# Mutating a minibinder against a Roadblock/LAMTOR2 domain

The starting design is a 63-residue minibinder that sits against a helix and a strand of its target, a Roadblock/LAMTOR2 domain-containing protein from Verrucomicrobiales. Every structure and binding outcome here is a computed prediction, with no measurement behind it.

Target sequence: MGQVRDTAQKLYESNSLLGFAITSLEGEMVHNESFFSDEAAGQVIATMVGCVEQLAASGRTVKRLSVEMDDVIVIYTHITDRDRHGMFILSRSCPLDAAADAIAELAA

Starting binder: NPHPPVVEVTLRRKDGVVTLDVSNDAELPEKALAEFVKLFGQLPEDEIKIRINFIPTAEDLAQ

A model of the two together, with the target as the first chain:
Amino acid sequence: MGQVRDTAQKLYESNSLLGFAITSLEGEMVHNESFFSDEAAGQVIATMVGCVEQLAASGRTVKRLSVEMDDVIVIYTHITDRDRHGMFILSRSCPLDAAADAIAELAA
Amino acid sequence: NPHPPVVEVTLRRKDGVVTLDVSNDAELPEKALAEFVKLFGQLPEDEIKIRINFIPTAEDLAQ
Repeated sequence: MGQVRDTAQKLYESNSLLGFAITSLEGEMVHNESFFSDEAAGQVIATMVGCVEQLAASGRTVKRLSVEMDDVIVIYTHITDRDRHGMFILSRSCPLDAAADAIAELAA
Repeated sequence: NPHPPVVEVTLRRKDGVVTLDVSNDAELPEKALAEFVKLFGQLPEDEIKIRINFIPTAEDLAQ
């Protein structure tokens, strides 16, 4: 949680992050401070992972998956520390490239 | 180009019908498209844009 917490704190301080959730690779909730329930957040992450896995099976490795909705942007990433899945919910007004770059460091 | 490094999938709902539009003539697996519809087609938004950034292959970097 240390590296993820540091990233989340920076994004909260810049008014970029609205919430986030982390699951194990198997889909068990590890941490949820999003506006979704544990069940809903887990389902969103599982579906995004499913999409990424289907794309990988076709020979294309996904670096980043982002979803633009009316009020938020949602980013899925792999988290290398302890091999987890992360979902980050961003303000539509955030400087997206900077936020995405900070989140991408978690997959390094 | 069927394998561009950035692909946008736009999900639209109009008159109860959900449609997908894939950018740049990209080819995506039908199962991946079905998963996008399953998750995002239930949401109330009339339009959702999904952006997929792929890790470039050696072939991509050589062009």

The binder's third strand pairs with the target's backbone between Thr61 and Glu68, while its helix lies along target Thr47, Cys51 and Leu55. Each variant is compared with the parent, the best design so far. Mutations always refer to the binder.

## Phe54His

What does Phe54His probably do to target engagement?

Result: Engagement is predicted to be much weaker. In the parent, Phe54 on the third strand rests against target Leu55, Arg60 and Val62. With histidine, no reliable pose emerges. A smaller, polar ring probably suits this largely hydrophobic patch poorly.

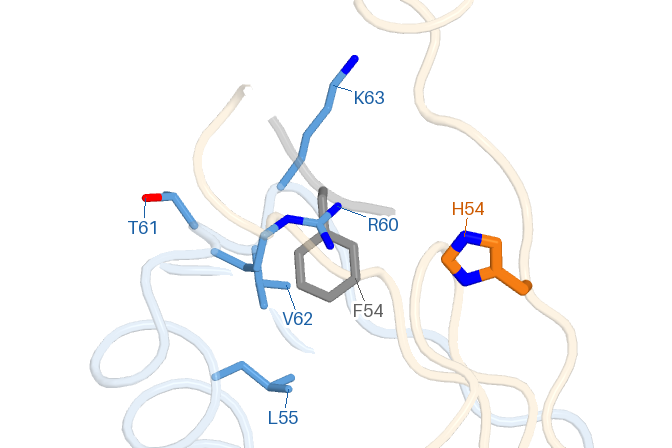
Phe54His overlaid on the parent's pose near target Leu55, Arg60 and Val62, with the old side chain gray, the new one orange and target residues blue. Only one of the repeated predictions is pictured each time, with dashes for its possible hydrogen bonds; only those that persist from model to model count as bonds in the text.

## Glu45Ala + Lys49Thr + Ile50Tyr + Ile55Gln

What is the binding verdict on these mutations?

Result: Unfavorable, with much weaker predicted binding. Loop residue Ala45 only grazes target Met69. Positions 49 and 55 lose their backbone hydrogen bonds to target Glu68 and Thr61, and position 50 leaves target Val67. The strand pairing appears to loosen at both ends, though no single mutation can be blamed.

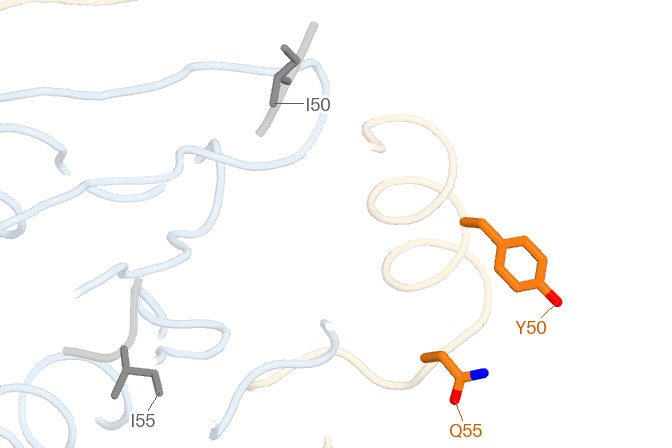
Ile55Gln and Ile50Tyr, with the parent overlaid on the new pose and no target residue near enough to draw.

## Phe36Lys + Lys49Leu + Ile50Met + Ile55Val

What is the expected effect of this set?

Result: It is expected to diminish binding. Leu49 and Val55 keep their backbone bonds, and Met50 reaches beyond target Val67 to Cys51 and Leu65. Binder His3 and Pro4 leave target Arg60, but Glu27 and Leu28 take their place. These contacts do not clearly explain the decline. One possible cost is the charge of Lys36, on the helix, where a hydrophobic ring met target Cys51.

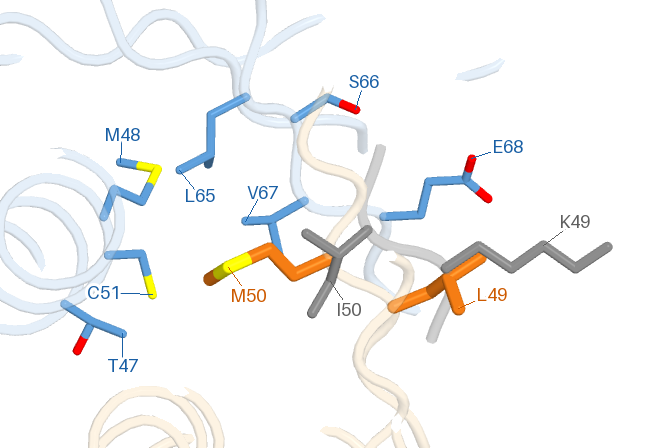
Ile50Met and Lys49Leu beside target Cys51, Leu65, Val67 and Glu68.

## Lys49Glu

Would Lys49Glu hurt the binder's grip?

Result: Yes, it is predicted to weaken it greatly. The parent's Lys49 pairs through its backbone with target Glu68, whereas the variant cannot be placed with confidence. Setting one negative side chain opposite another may destabilize this end of the pairing.

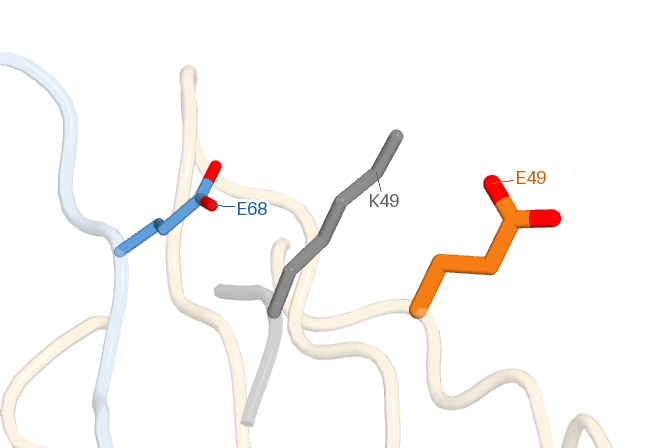
Lys49Glu overlaid on the parent's pose beside target Glu68.

## His3Tyr + Ala32Met + Leu39Ser + Ile48Asn

After these mutations, does binding go down?

Result: Yes, predicted binding drops sharply, and the pose becomes uncertain. In the parent, His3 meets target Arg60, helix residues Ala32 and Leu39 meet target Leu55 and Thr47, and Ile48 brushes target Val67 and Glu68. Methionine may crowd the helices, while serine and asparagine remove hydrophobic surface, but these effects cannot be separated.

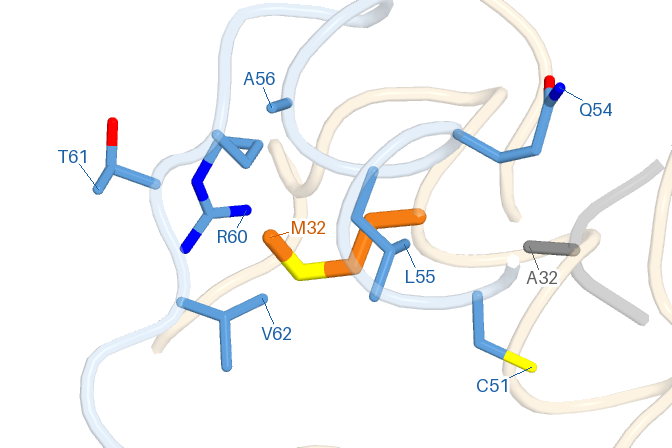
Ala32Met overlaid on the parent's pose near target Cys51, Gln54 and Leu55.

## Pro29Leu

How is Pro29Leu likely to affect engagement?

Result: Engagement probably stays about the same. Pro29, in the loop before the helix, lies against target Leu55 and Ser58, while leucine only skims Leu55. Binder Lys31 also leaves target Gln54. New contacts may compensate, including binder Leu28 on target Leu55 and a salt bridge from binder Asp25 to target Arg60. The parent stays.

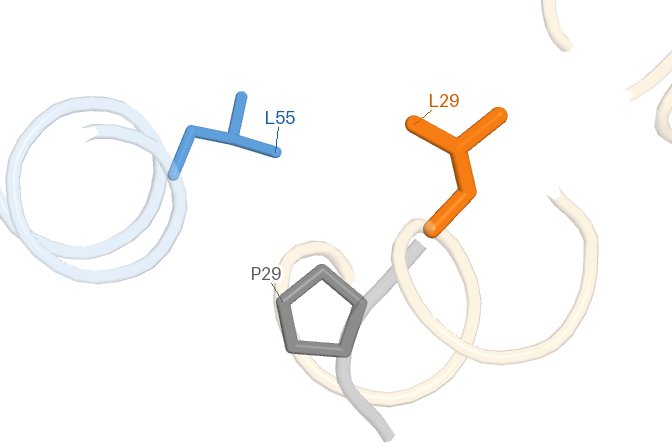
Pro29Leu near target Leu55, with the parent overlaid on the new pose.

## Pro5Lys + Glu35Gln + Lys49Pro + Phe54Leu

What is the verdict on this combination?

Result: Unfavorable, with far weaker modelled binding and no dependable pose. Originally, Pro5 grazes target Arg60 and Glu35 lies on target Gly50 and Cys51. The strand mutations are plausible culprits: proline has no amide hydrogen to offer target Glu68, and leucine may fill the site at target Leu55 and Val62 less well than phenylalanine.

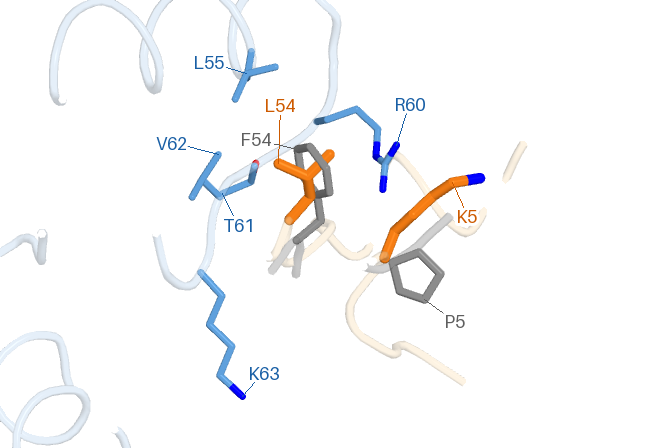
Phe54Leu and Pro5Lys overlaid on the parent's pose near target Leu55, Arg60 and Val62.

## Ala26Glu + Gln42Leu + Glu45Asp + Asn53Pro

What effect should we expect from these mutations?

Result: They are expected to diminish binding greatly, and no trustworthy pose is found. In the parent, Ala26 and Gln42 have no lasting target contact, and Glu45 lies against target Met69 and Asp70. Asn53 makes backbone hydrogen bonds with target Lys63 and Arg64, so a proline that disrupts this pairing is the likeliest cause, although it is not tested alone.

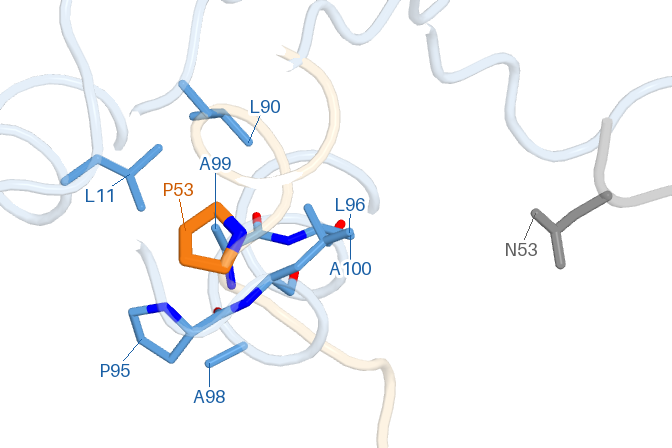
Asn53Pro overlaid on the parent's pose, with target residues including Leu11, Leu90 and Leu96.

## Pro29Asp

Would Pro29Asp loosen the grip?

Result: No, predicted binding holds about steady. Aspartate keeps target Ser58 and trades the Leu55 contact for a hydrogen bond to target Gln54. Since leucine is tolerated too, this loop position seems permissive. The parent keeps its proline.

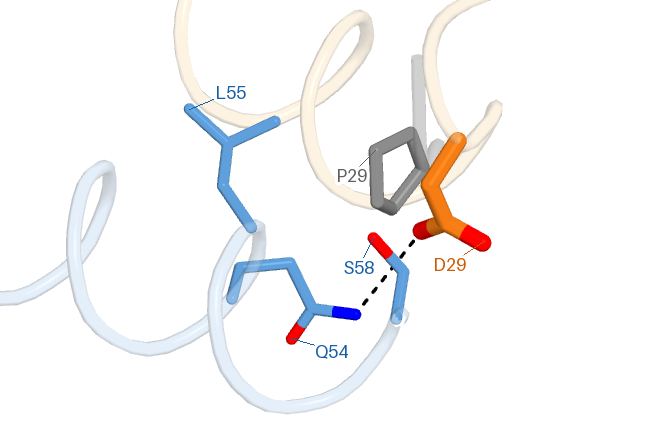
Pro29Asp beside target Gln54, Leu55 and Ser58.

## Lys31Ile + Leu39Ala + Glu45Lys + Ile50Arg

Does binding fall with this set?

Result: Yes, it is predicted to fall steeply, leaving no reliable pose. The original residues touch target Gln54, Thr47, Met69 with Asp70, and Val67, respectively. Lys45 could in principle attract Asp70, but trimming Leu39 and putting a charge against Val67 may cost much more.

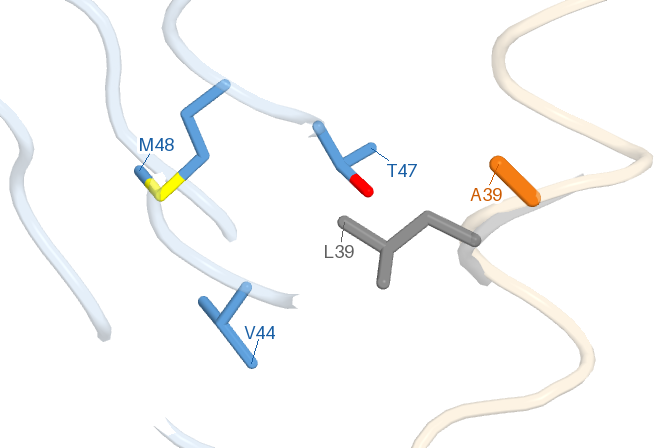
Leu39Ala beside target Val44, Thr47 and Met48.

## Asn1Pro + Glu35Leu + Glu45Asp + Asn53Asp

What do these mutations probably do to engagement?

Result: Engagement is predicted to be stronger, and this variant becomes the parent. Leu35 keeps target Gly50 and Cys51 and adds Thr47, offering a hydrophobic side chain to an uncharged stretch of helix. Asp45 gains a hydrogen bond to the backbone of target Asp70, despite their like charges.

Asp53 preserves the strand pairing and turns a hydrogen bond with target Arg64 into a salt bridge, though binder Arg51 now lies near that same positive charge. Position 1 has no stable target contact before or after. The credit belongs to the set as a whole.

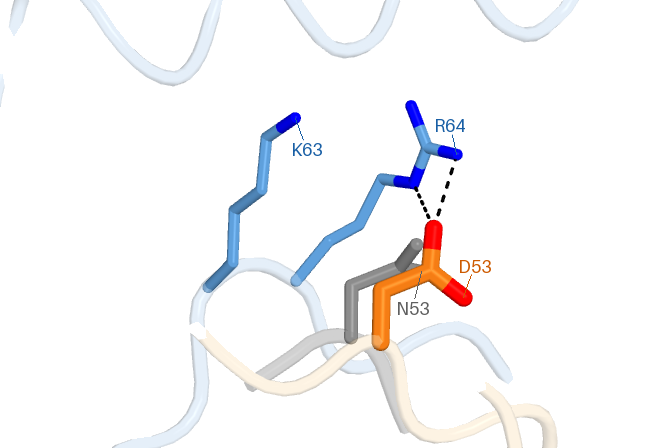
Asn53Asp beside target Lys63 and Arg64.

## Pro5Ala

What is the binding verdict on Pro5Ala?

Result: Favorable, with stronger predicted binding, so Ala5 is carried forward. This loop position goes from no lasting contact to a faint touch on target Arg60, and binder Leu35 shifts from target Thr47 to Gln54. Such small changes do not explain the gain, though a more flexible loop may help.

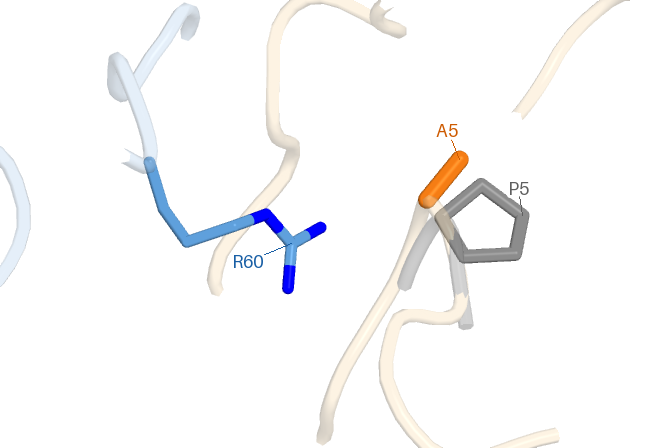
Pro5Ala near target Arg60.

## Lys14Ala + Leu35Glu + Lys38Arg + Asp53Glu

What is the expected effect of this combination?

Result: It is expected to diminish binding greatly. Position 14 stays off the interface, and Glu53 forms salt bridges with both target Lys63 and Arg64. The helix, however, loses ground: Glu35 keeps only target Cys51, Arg38 scarcely reaches target Thr47, and binder Leu39 and Gln42 lose contacts. The added salt bridge apparently cannot offset looser helix packing.

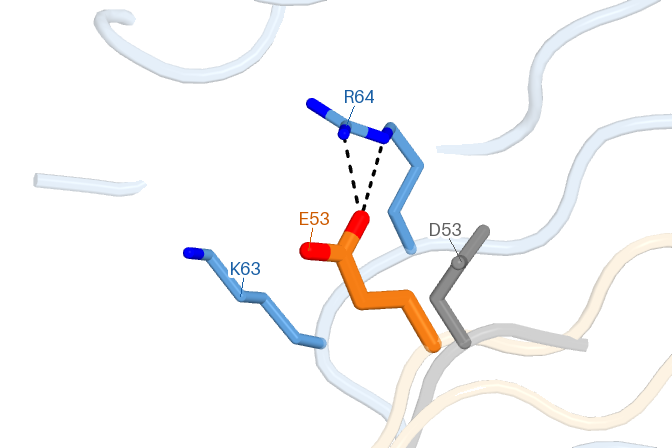
Asp53Glu beside target Lys63 and Arg64.

## Leu35Arg + Glu47Gly + Lys49Glu + Arg51Lys

Would these mutations hurt the grip?

Result: Yes, they are predicted to weaken it greatly. Arg35 keeps target Gly50 and Cys51 but loses Gln54, and position 47 remains marginal. Lys51 gains a salt bridge with target Glu68, while Glu49 keeps its backbone bond but brings a like charge close to that residue. Lys49Glu also fares badly alone, making it a likely contributor.

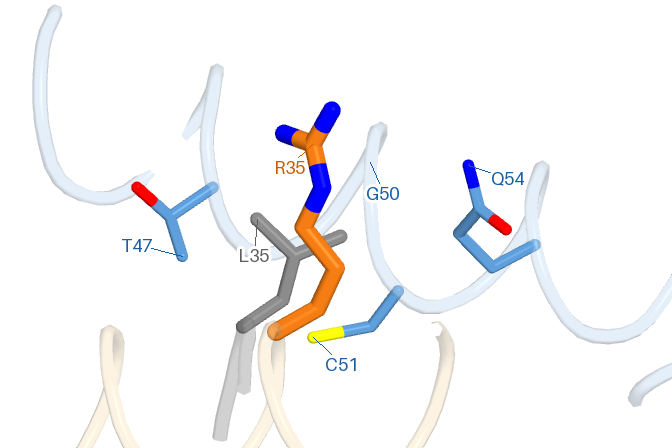
Leu35Arg beside target Thr47, Gly50, Cys51 and Gln54.

## Leu39Ile

After Leu39Ile, does binding go down?

Result: Yes, modelled binding drops a long way. In this parent, Leu39 meets target Val44, Thr47 and Met48. Isoleucine misses Met48, and binder Leu35, Lys38 and Gln42 each lose contact with part of the target helix. Isoleucine branches closer to the backbone, so shape and reach probably matter here as well as hydrophobicity.

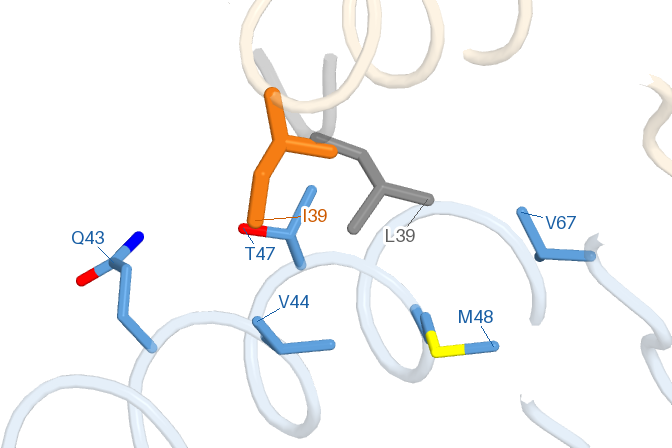
Leu39Ile beside target Val44, Thr47 and Met48.

## Gln42Phe

How is Gln42Phe likely to affect engagement?

Result: Engagement probably changes little. This helix position still touches target Gln43 but gives up its hydrogen bond to target Thr47, while binder Leu35 shifts from target Gln54 to Thr47. That hydrogen bond seems dispensable, and the parent is retained.

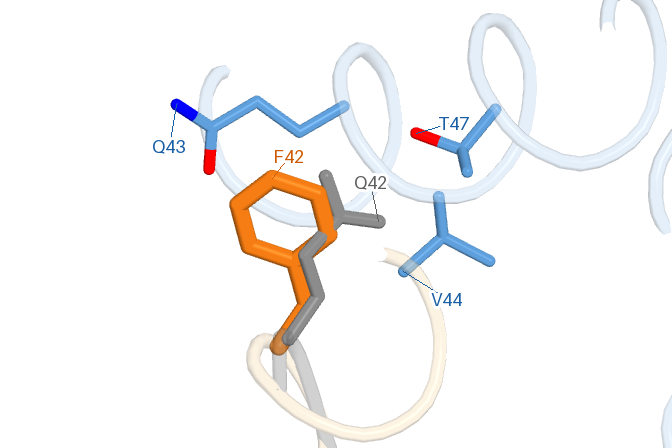
Gln42Phe beside target Gln43, Val44 and Thr47.

## The resulting design

The best design carries Asn1Pro + Pro5Ala + Glu35Leu + Glu45Asp + Asn53Asp. It is predicted to bind far better than the starting design, with a confidently modelled interface.

Final binder: PPHPAVVEVTLRRKDGVVTLDVSNDAELPEKALALFVKLFGQLPDDEIKIRIDFIPTAEDLAQ

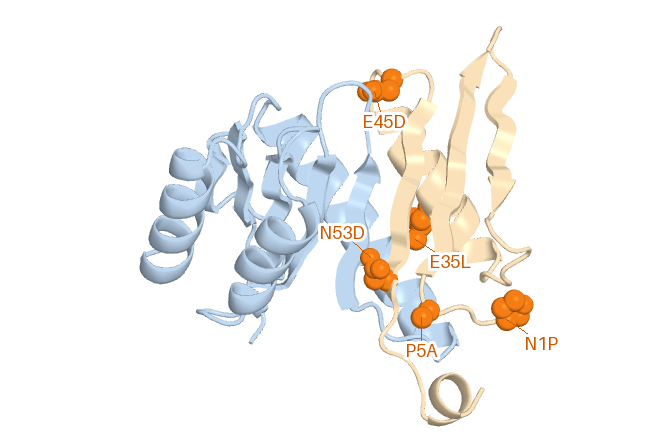
The final complex, with the target pale blue, the binder pale orange and side chains that differ from the start shown as orange spheres.

## What this target wants

The predictions favor an intact backbone pairing with target Thr61 through Glu68, backed by well-fitted hydrophobic side chains. Single mutations give the clearest support for binder Phe54 against target Leu55 and Val62, Leu39 reaching target Met48, and alanine over proline at binder position 5.

Combined mutations suggest keeping binder Leu35 over target Gly50 and Cys51, Ile50 on target Val67, Asp53 opposite target Arg64, and Asp45 by the backbone of target Asp70. Binder positions 29 and 42 appear more forgiving.

The predictions disfavor glutamate at binder position 49, opposite target Glu68, and probably also prolines within the paired strand and charges at the hydrophobic contacts. Extra salt bridges do not appear to make up for lost packing.